The target is the ribosomal processing cysteine protease Prp from Congzhengia.

Target sequence: MTEICVYRKNKDIVKYSVSGHTGFGPAGEDIVCAAVSALCQAALNGLTDVVGIKAGFEVREGYLACIIPETISEPERRDADILLKTLVLSLKDLEEQYGDYITITELEV

Starting nanobody, numbered sequentially along the chain: EVQLVESGGGVVQPGGSLRLSCVASRILTRNSVIAWYRQTPGNQRDWLATILGNGFTGYADSVKGRFTVSRDNAKNTVYLQMNSLRPEDTALYYCRDWWSGYWGQGTLVTVSS

Predicted structure:
Amino acid sequence: MTEICVYRKNKDIVKYSVSGHTGFGPAGEDIVCAAVSALCQAALNGLTDVVGIKAGFEVREGYLACIIPETISEPERRDADILLKTLVLSLKDLEEQYGDYITITELEV
Amino acid sequence: EVQLVESGGGVVQPGGSLRLSCVASRILTRNSVIAWYRQTPGNQRDWLATILGNGFTGYADSVKGRFTVSRDNAKNTVYLQMNSLRPEDTALYYCRDWWSGYWGQGTLVTVSS
């Protein structure tokens, strides 16, 4: 099961994490793993290379998190919000279709 | 699809060093996430270290300070430098592409007198 956590400070997404991403399993799990990988990597490309944000990262066993610095400019925050909201919306659509393979939790920090 | 091949395993005395290599069939990119694991018979694979495409790294407490993960983009290779080896480090060592979940076939490290 892939677990996504989305962390907000007020309304701003400041961090998201992916864990339990184990690769191949039942046929539905393979599709979910591929979709999560593509969506998360697209968001990372957008944040780091298109907008140019110097994102922070955390890594542990089976865990990867991307952290949006508080020091980014107002235009960068607006651009990051578009990317992050698109990511979260797309992952929620995936959870609705494949809820046995992906869980999304939203947390206030 | 990413194929991974580990090499560099062998027999070494306690206190010795080895450097393992993990060669990827596809070019490693900014988003690549490669992790090292090890496994002893009858046990689950234990996570050791992870390196991201931007060079950020994370380590398990059991190997922190003794093992270093690094990458060489020109060779499409991730390394695990293992120092101060102990008999309990004897295991089959694997690399894994975290996004795809694909494993390499493993390379054996034996630490004995």

Every structure and binding effect described here was computed; none was measured.

## Step 1: G58I

We begin in the binder's CDR2, where G58I was predicted to impair binding severely. The glycine had only grazed target V59, and with isoleucine the complex could not be modelled reliably. A branched side chain may have been hard to accommodate there.

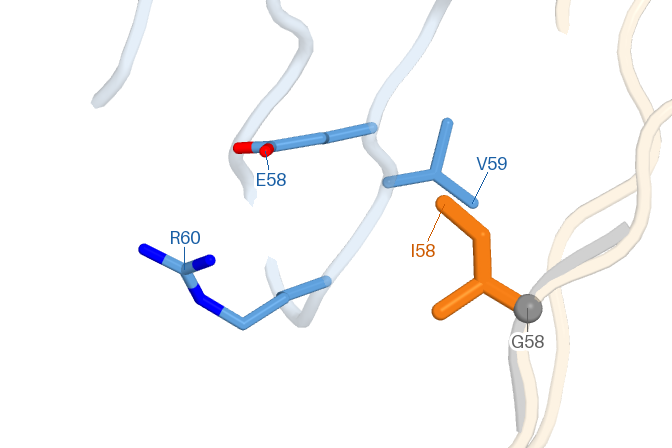
G58I laid onto the parent's pose near target E58, V59 and R60, with the old side chain gray, the new one orange and target residues blue. Only one of the repeated predictions is pictured each time, with dashes for its possible hydrogen bonds; some don't hold up in repeat predictions, and the text doesn't count them.

## Step 2: W98Y

W98Y, in CDR3, left computed binding about level. Tryptophan had rested against target V18, H21, G62 and L64. Tyrosine kept the last two and hydrogen-bonded to the V18 backbone, perhaps an even trade of surface for a polar contact. The starting design remained the parent.

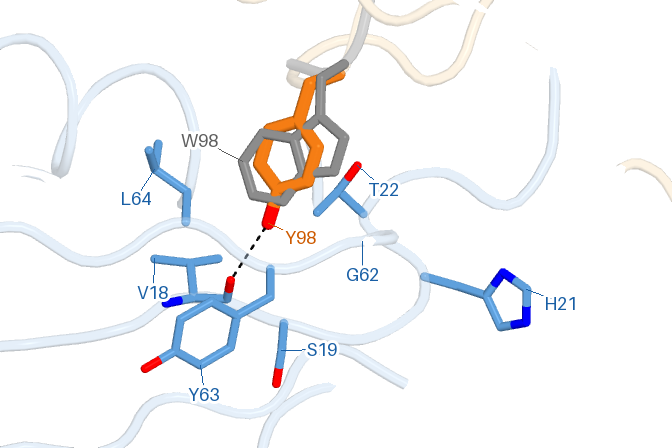
W98Y with target V18, H21, G62 and L64.

## Step 3: L52I, F56M, G58Y

Together, L52I, F56M and G58Y came out far behind in the prediction. Binder L52 and F56 had covered the hydrophobic strand residues F57 and V59 of the target, with L52 also reaching L64. The variant had no dependable placement, and we cannot tell which CDR2 change was responsible.

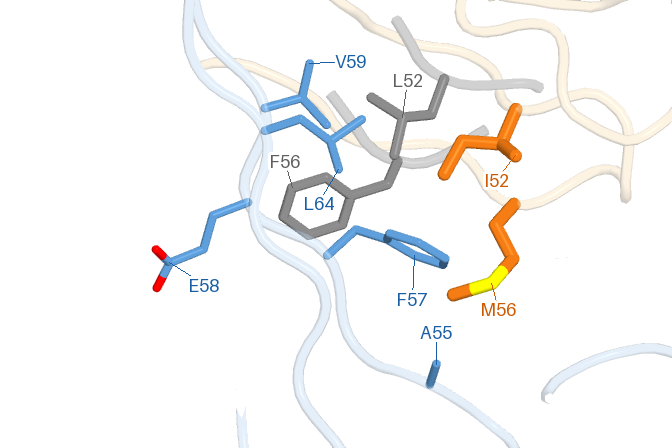
L52I and F56M near target F57, V59 and L64.

## Step 4: S100T

S100T made no real difference to predicted affinity and was not kept. This CDR3 serine had brushed target G23 and F24, and threonine added only a faint touch on T22. The extra methyl group apparently had little to press against.

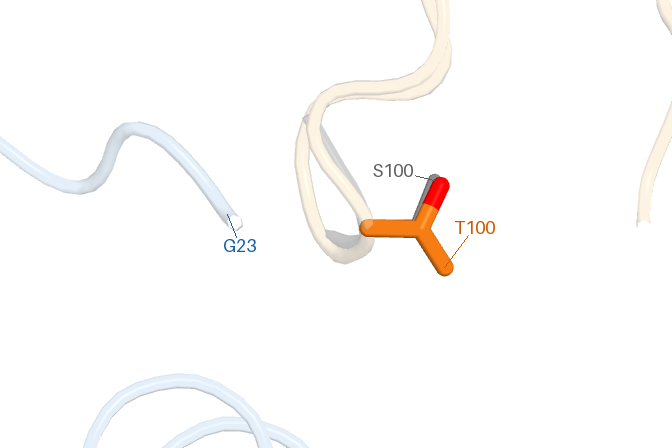
S100T beside target G23.

## Step 5: F56I, T57D, G58Q

The combination of F56I, T57D and G58Q was predicted to weaken binding. Binder Q58 gained a hydrogen bond to the backbone of target F57, but I56 lost the phenylalanine's contact with target V59, and D57 made no lasting contact. Binder L52 also left target L64. The lost hydrophobic cover may have outweighed the gains.

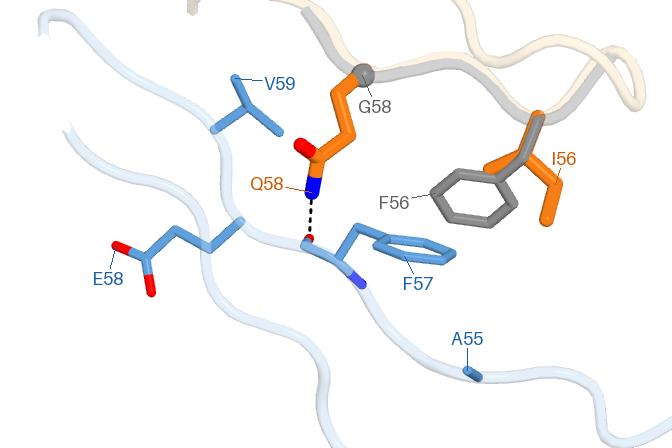
F56I and G58Q near target F57 and V59, with the old binder laid onto the new pose.

## Step 6: L52Y

With L52Y, computed binding went up sharply, and this design became the parent. Tyrosine met the same target residues as leucine, F57, V59 and L64, so its broad ring probably filled that hydrophobic patch better. Elsewhere, binder N31, Y37 and N54 gained contacts with target L44, E61 and F57, respectively, while binder R96 lost a hydrogen bond.

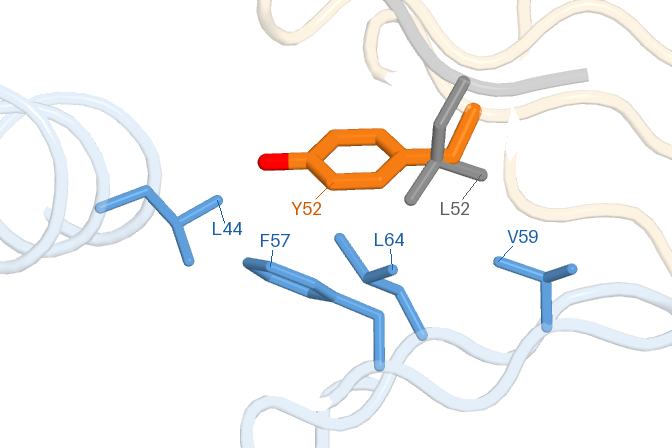
L52Y against target L44, F57, V59 and L64.

## Step 7: T29L

In CDR1, T29L was expected to reduce affinity greatly. Threonine had only skimmed target Q41, yet leucine left the binder without a credible docked position. So light a contact does not explain the loss; the loop's shape may have been affected.

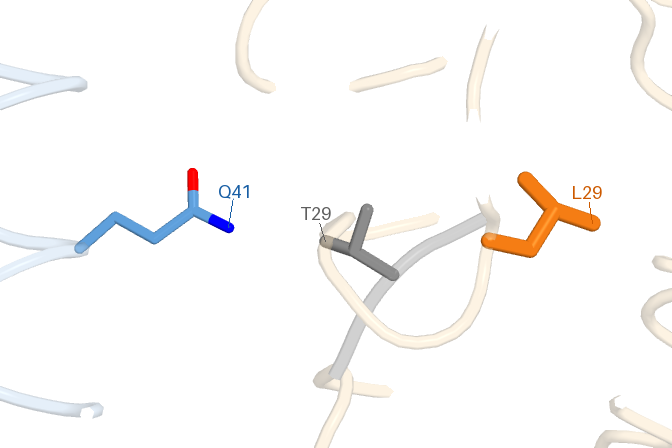
T29L beside target Q41.

## Step 8: N31D, T57M, G58S

Computed binding went down steeply with N31D, T57M and G58S, and no trustworthy complex emerged. Binder N31 had lain along target helix residues Q41 and L44, hydrogen-bonding to N45 and the Q41 backbone. Aspartate adds a charge and cannot donate such bonds, though the two CDR2 changes, both near target V59, could also have contributed.

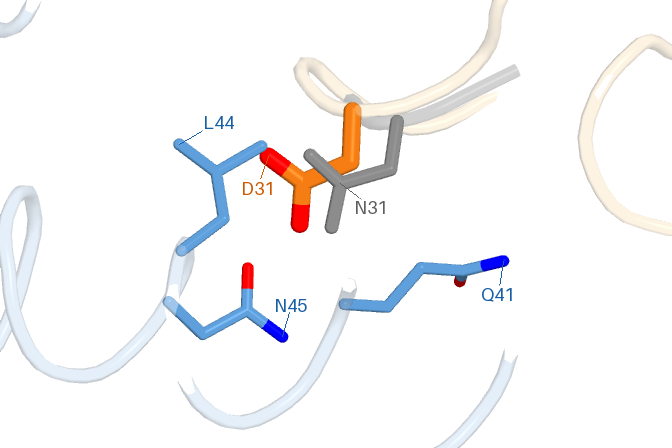
N31D with target Q41, L44 and N45.

## Step 9: W98F

W98F was predicted to improve binding and was carried forward. In this parent, tryptophan had touched target V18, S19, G62, Y63 and L64, whereas phenylalanine met V18, H21 and G62. Meanwhile, binder T50 gained contact with target V59 and a hydrogen bond to the R60 backbone, and binder R30 bonded to target N45. The smaller ring may have let the rest of the binder settle more closely.

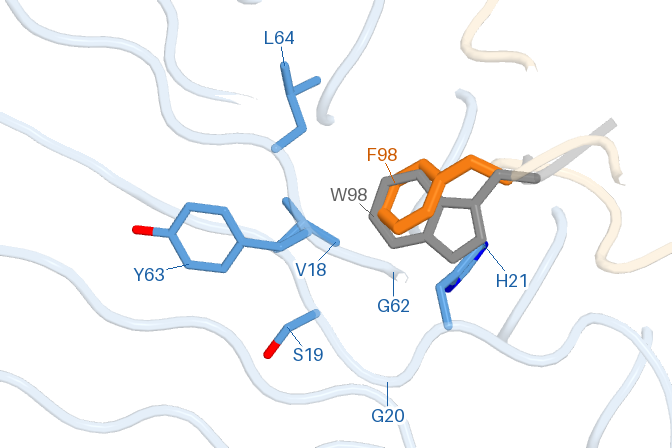
W98F among target V18, S19, H21, G62, Y63 and L64.

## Step 10: R30K

R30K, in CDR1, came out about even with the parent, which stayed in place. Lysine preserved both the salt bridge to target D49 and the hydrogen bond to N45, giving up only some packing against D49. Either long, positive side chain seemed to serve.

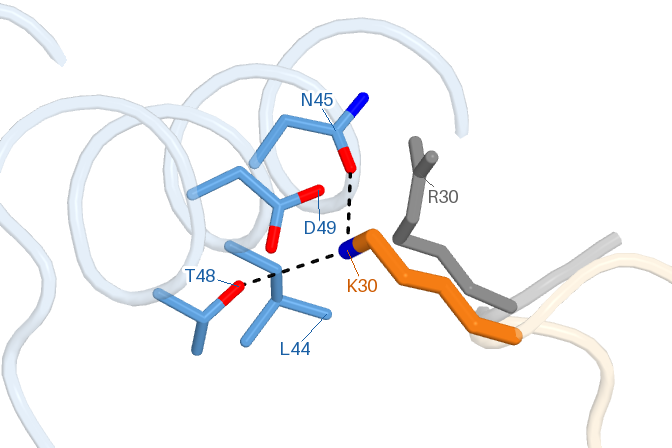
R30K near target N45 and D49.

## Step 11: F56S, R96H, Y102L

F56S, R96H and Y102L were together expected to enhance affinity, giving us a new parent. Serine gave up most of the phenylalanine's contact with target F57, and histidine lost the arginine's faint touches on H21 and T22. Leucine leaned on target A27, where tyrosine had used F24. Binder V33 also reached target L64, and binder F98 reached S19. These contacts do not clearly explain the gain, and no single change can claim it.

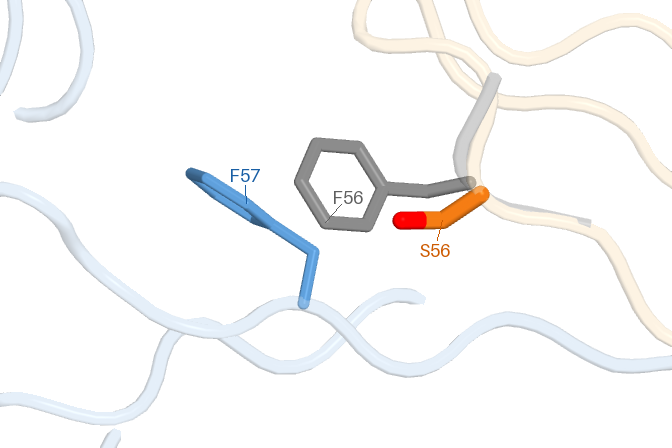
F56S beside target F57.

## Step 12: N31G, T50R, S100N

N31G, T50R and S100N were predicted to weaken binding considerably, and the binder shifted on the target. Glycine lost the hydrogen bond to target N45 and most contact with Q41 and L44. Arginine reached target F57 but lost the threonine's bond to the R60 backbone, while binder N100 stayed peripheral. Binder Y52 also slipped off target V59 and L64, so both the helix and strand contacts suffered.

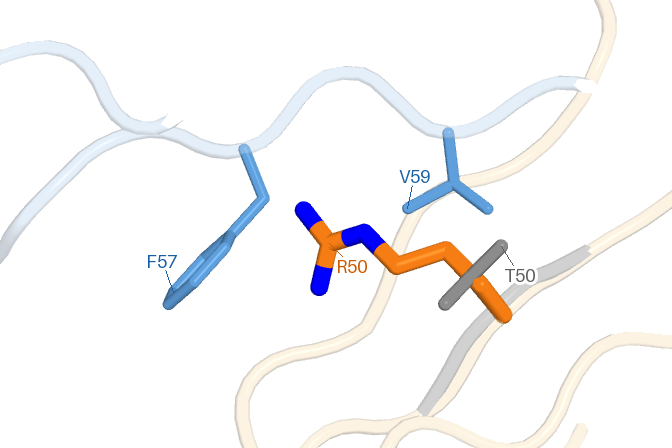
T50R near target F57 and V59, with the old binder laid onto the new pose.

## Step 13: Y52L, F98W, L102Y

Restoring three starting residues through Y52L, F98W and L102Y put the design far behind in the prediction. Leucine still met target F57, V59 and L64, and the two larger rings actually touched more target residues. However, binder T50 and W99 lost hydrogen bonds to target R60 and S37, and binder V33 left target L64. Consistent with steps 6 and 9, fit seemed to matter more than the number of neighbors.

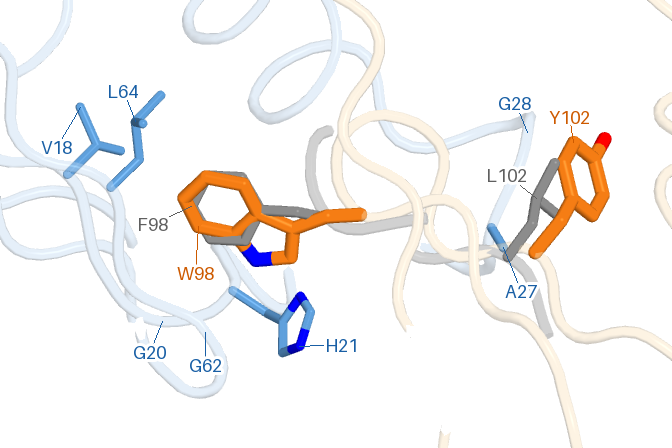
F98W and L102Y with target V18, A27, G28, G62 and L64.

## Step 14: R30S, N54Y, F98E

The set R30S, N54Y and F98E was predicted to impair binding heavily, leaving no reliable binding position. Serine removed the charge that had paired with target D49, and glutamate replaced the ring lying against target V18, S19 and G62. Tyrosine added bulk where asparagine had just grazed target F57. Any of these could have hurt.

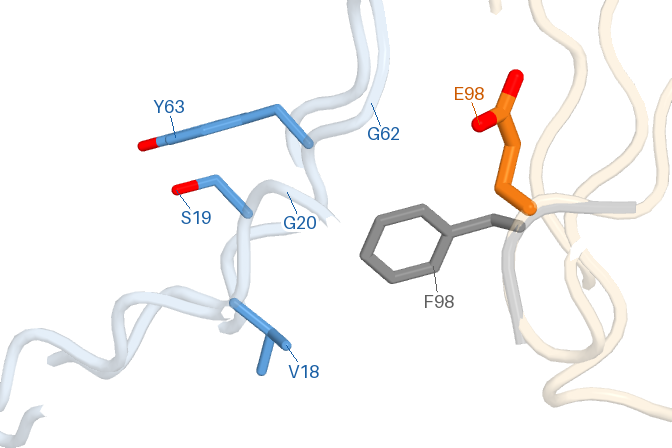
F98E laid onto the parent's pose near target V18, S19 and G62.

## Step 15: R30N

R30N alone sent computed binding far down, with no convincing complex. Arginine had formed the salt bridge to target D49, which the short, neutral asparagine cannot make. Since lysine had been tolerated, a positive charge with enough reach was probably what mattered.

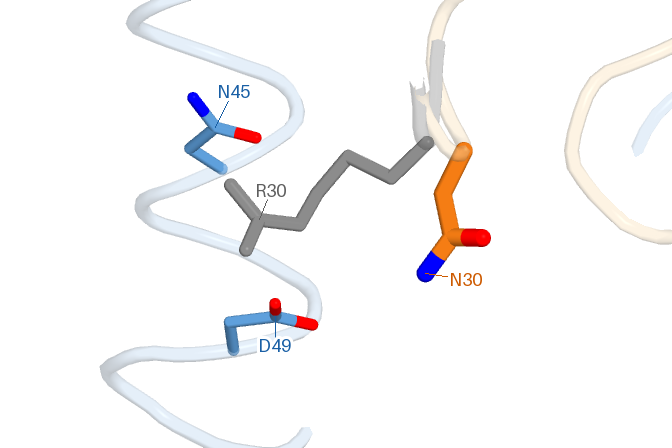
R30N laid onto the parent's pose near target N45 and D49.

## Step 16: W99F

In CDR3, W99F was expected to reduce affinity. Phenylalanine retained the hydrogen bond from the binder backbone to target S37, along with contacts to S37, Q41 and L64, but no longer reached C40. This site between helix and strand appeared to need the larger ring.

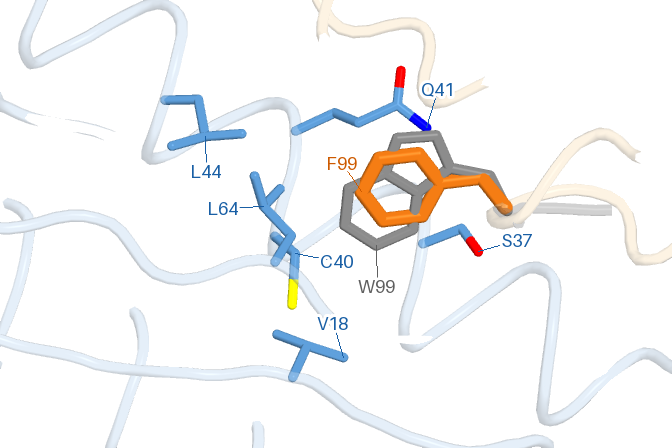
W99F with target S37, C40, Q41 and L64.

## Step 17: V33I, T50Y, F98L

V33I, T50Y and F98L came out far behind in the prediction, with the binder displaced. Isoleucine and tyrosine both gained contact with target F57, and the backbone hydrogen bond from binder position 50 moved from target R60 to F57. Leucine abandoned target V18, S19 and G62 for V59, while framework W47 lost target R60 and E61. The new contacts apparently could not replace the old.

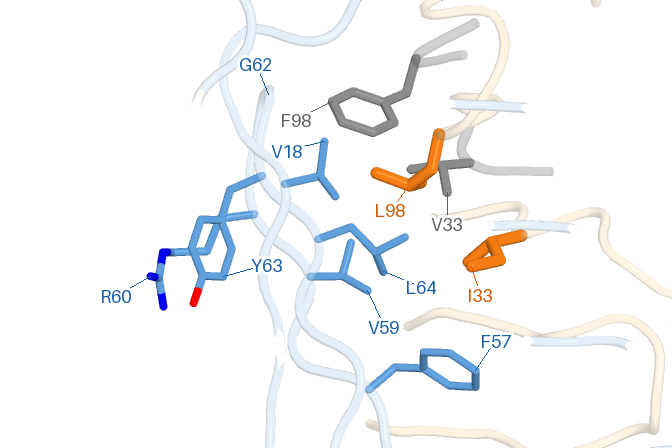
F98L and V33I near target V18, F57, V59, G62 and L64.

## What the predictions favor

The best design came from step 11. Carrying L52Y, F56S, R96H, W98F and Y102L, it had a confidently modelled interface and was predicted to bind far more strongly than the start.

Final sequence: EVQLVESGGGVVQPGGSLRLSCVASRILTRNSVIAWYRQTPGNQRDWLATIYGNGSTGYADSVKGRFTVSRDNAKNTVYLQMNSLRPEDTALYYCHDFWSGLWGQGTLVTVSS

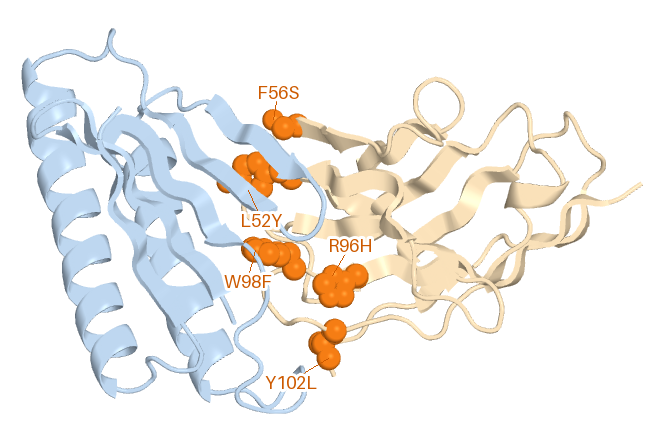
The final complex, with the target pale blue, the binder pale orange and side chains that differ from the start shown as orange spheres.

Against this target, the predictions favor aromatic rings matched to their sites: tyrosine at binder position 52 over target F57, V59 and L64, phenylalanine at 98 against V18 and G62, and tryptophan at 99 reaching C40. Along the target helix, they favor arginine or lysine at binder position 30 to pair with D49. Binder N31, bonded to target N45, and T50, bonded to the R60 backbone, look worth keeping, although neither was changed alone.

They argue against a short, neutral residue at binder position 30, a smaller ring at 99 and leucine at 29. Every variant that replaced binder G58 also fell behind, though only isoleucine was tried alone, so even lightly touching positions deserve caution.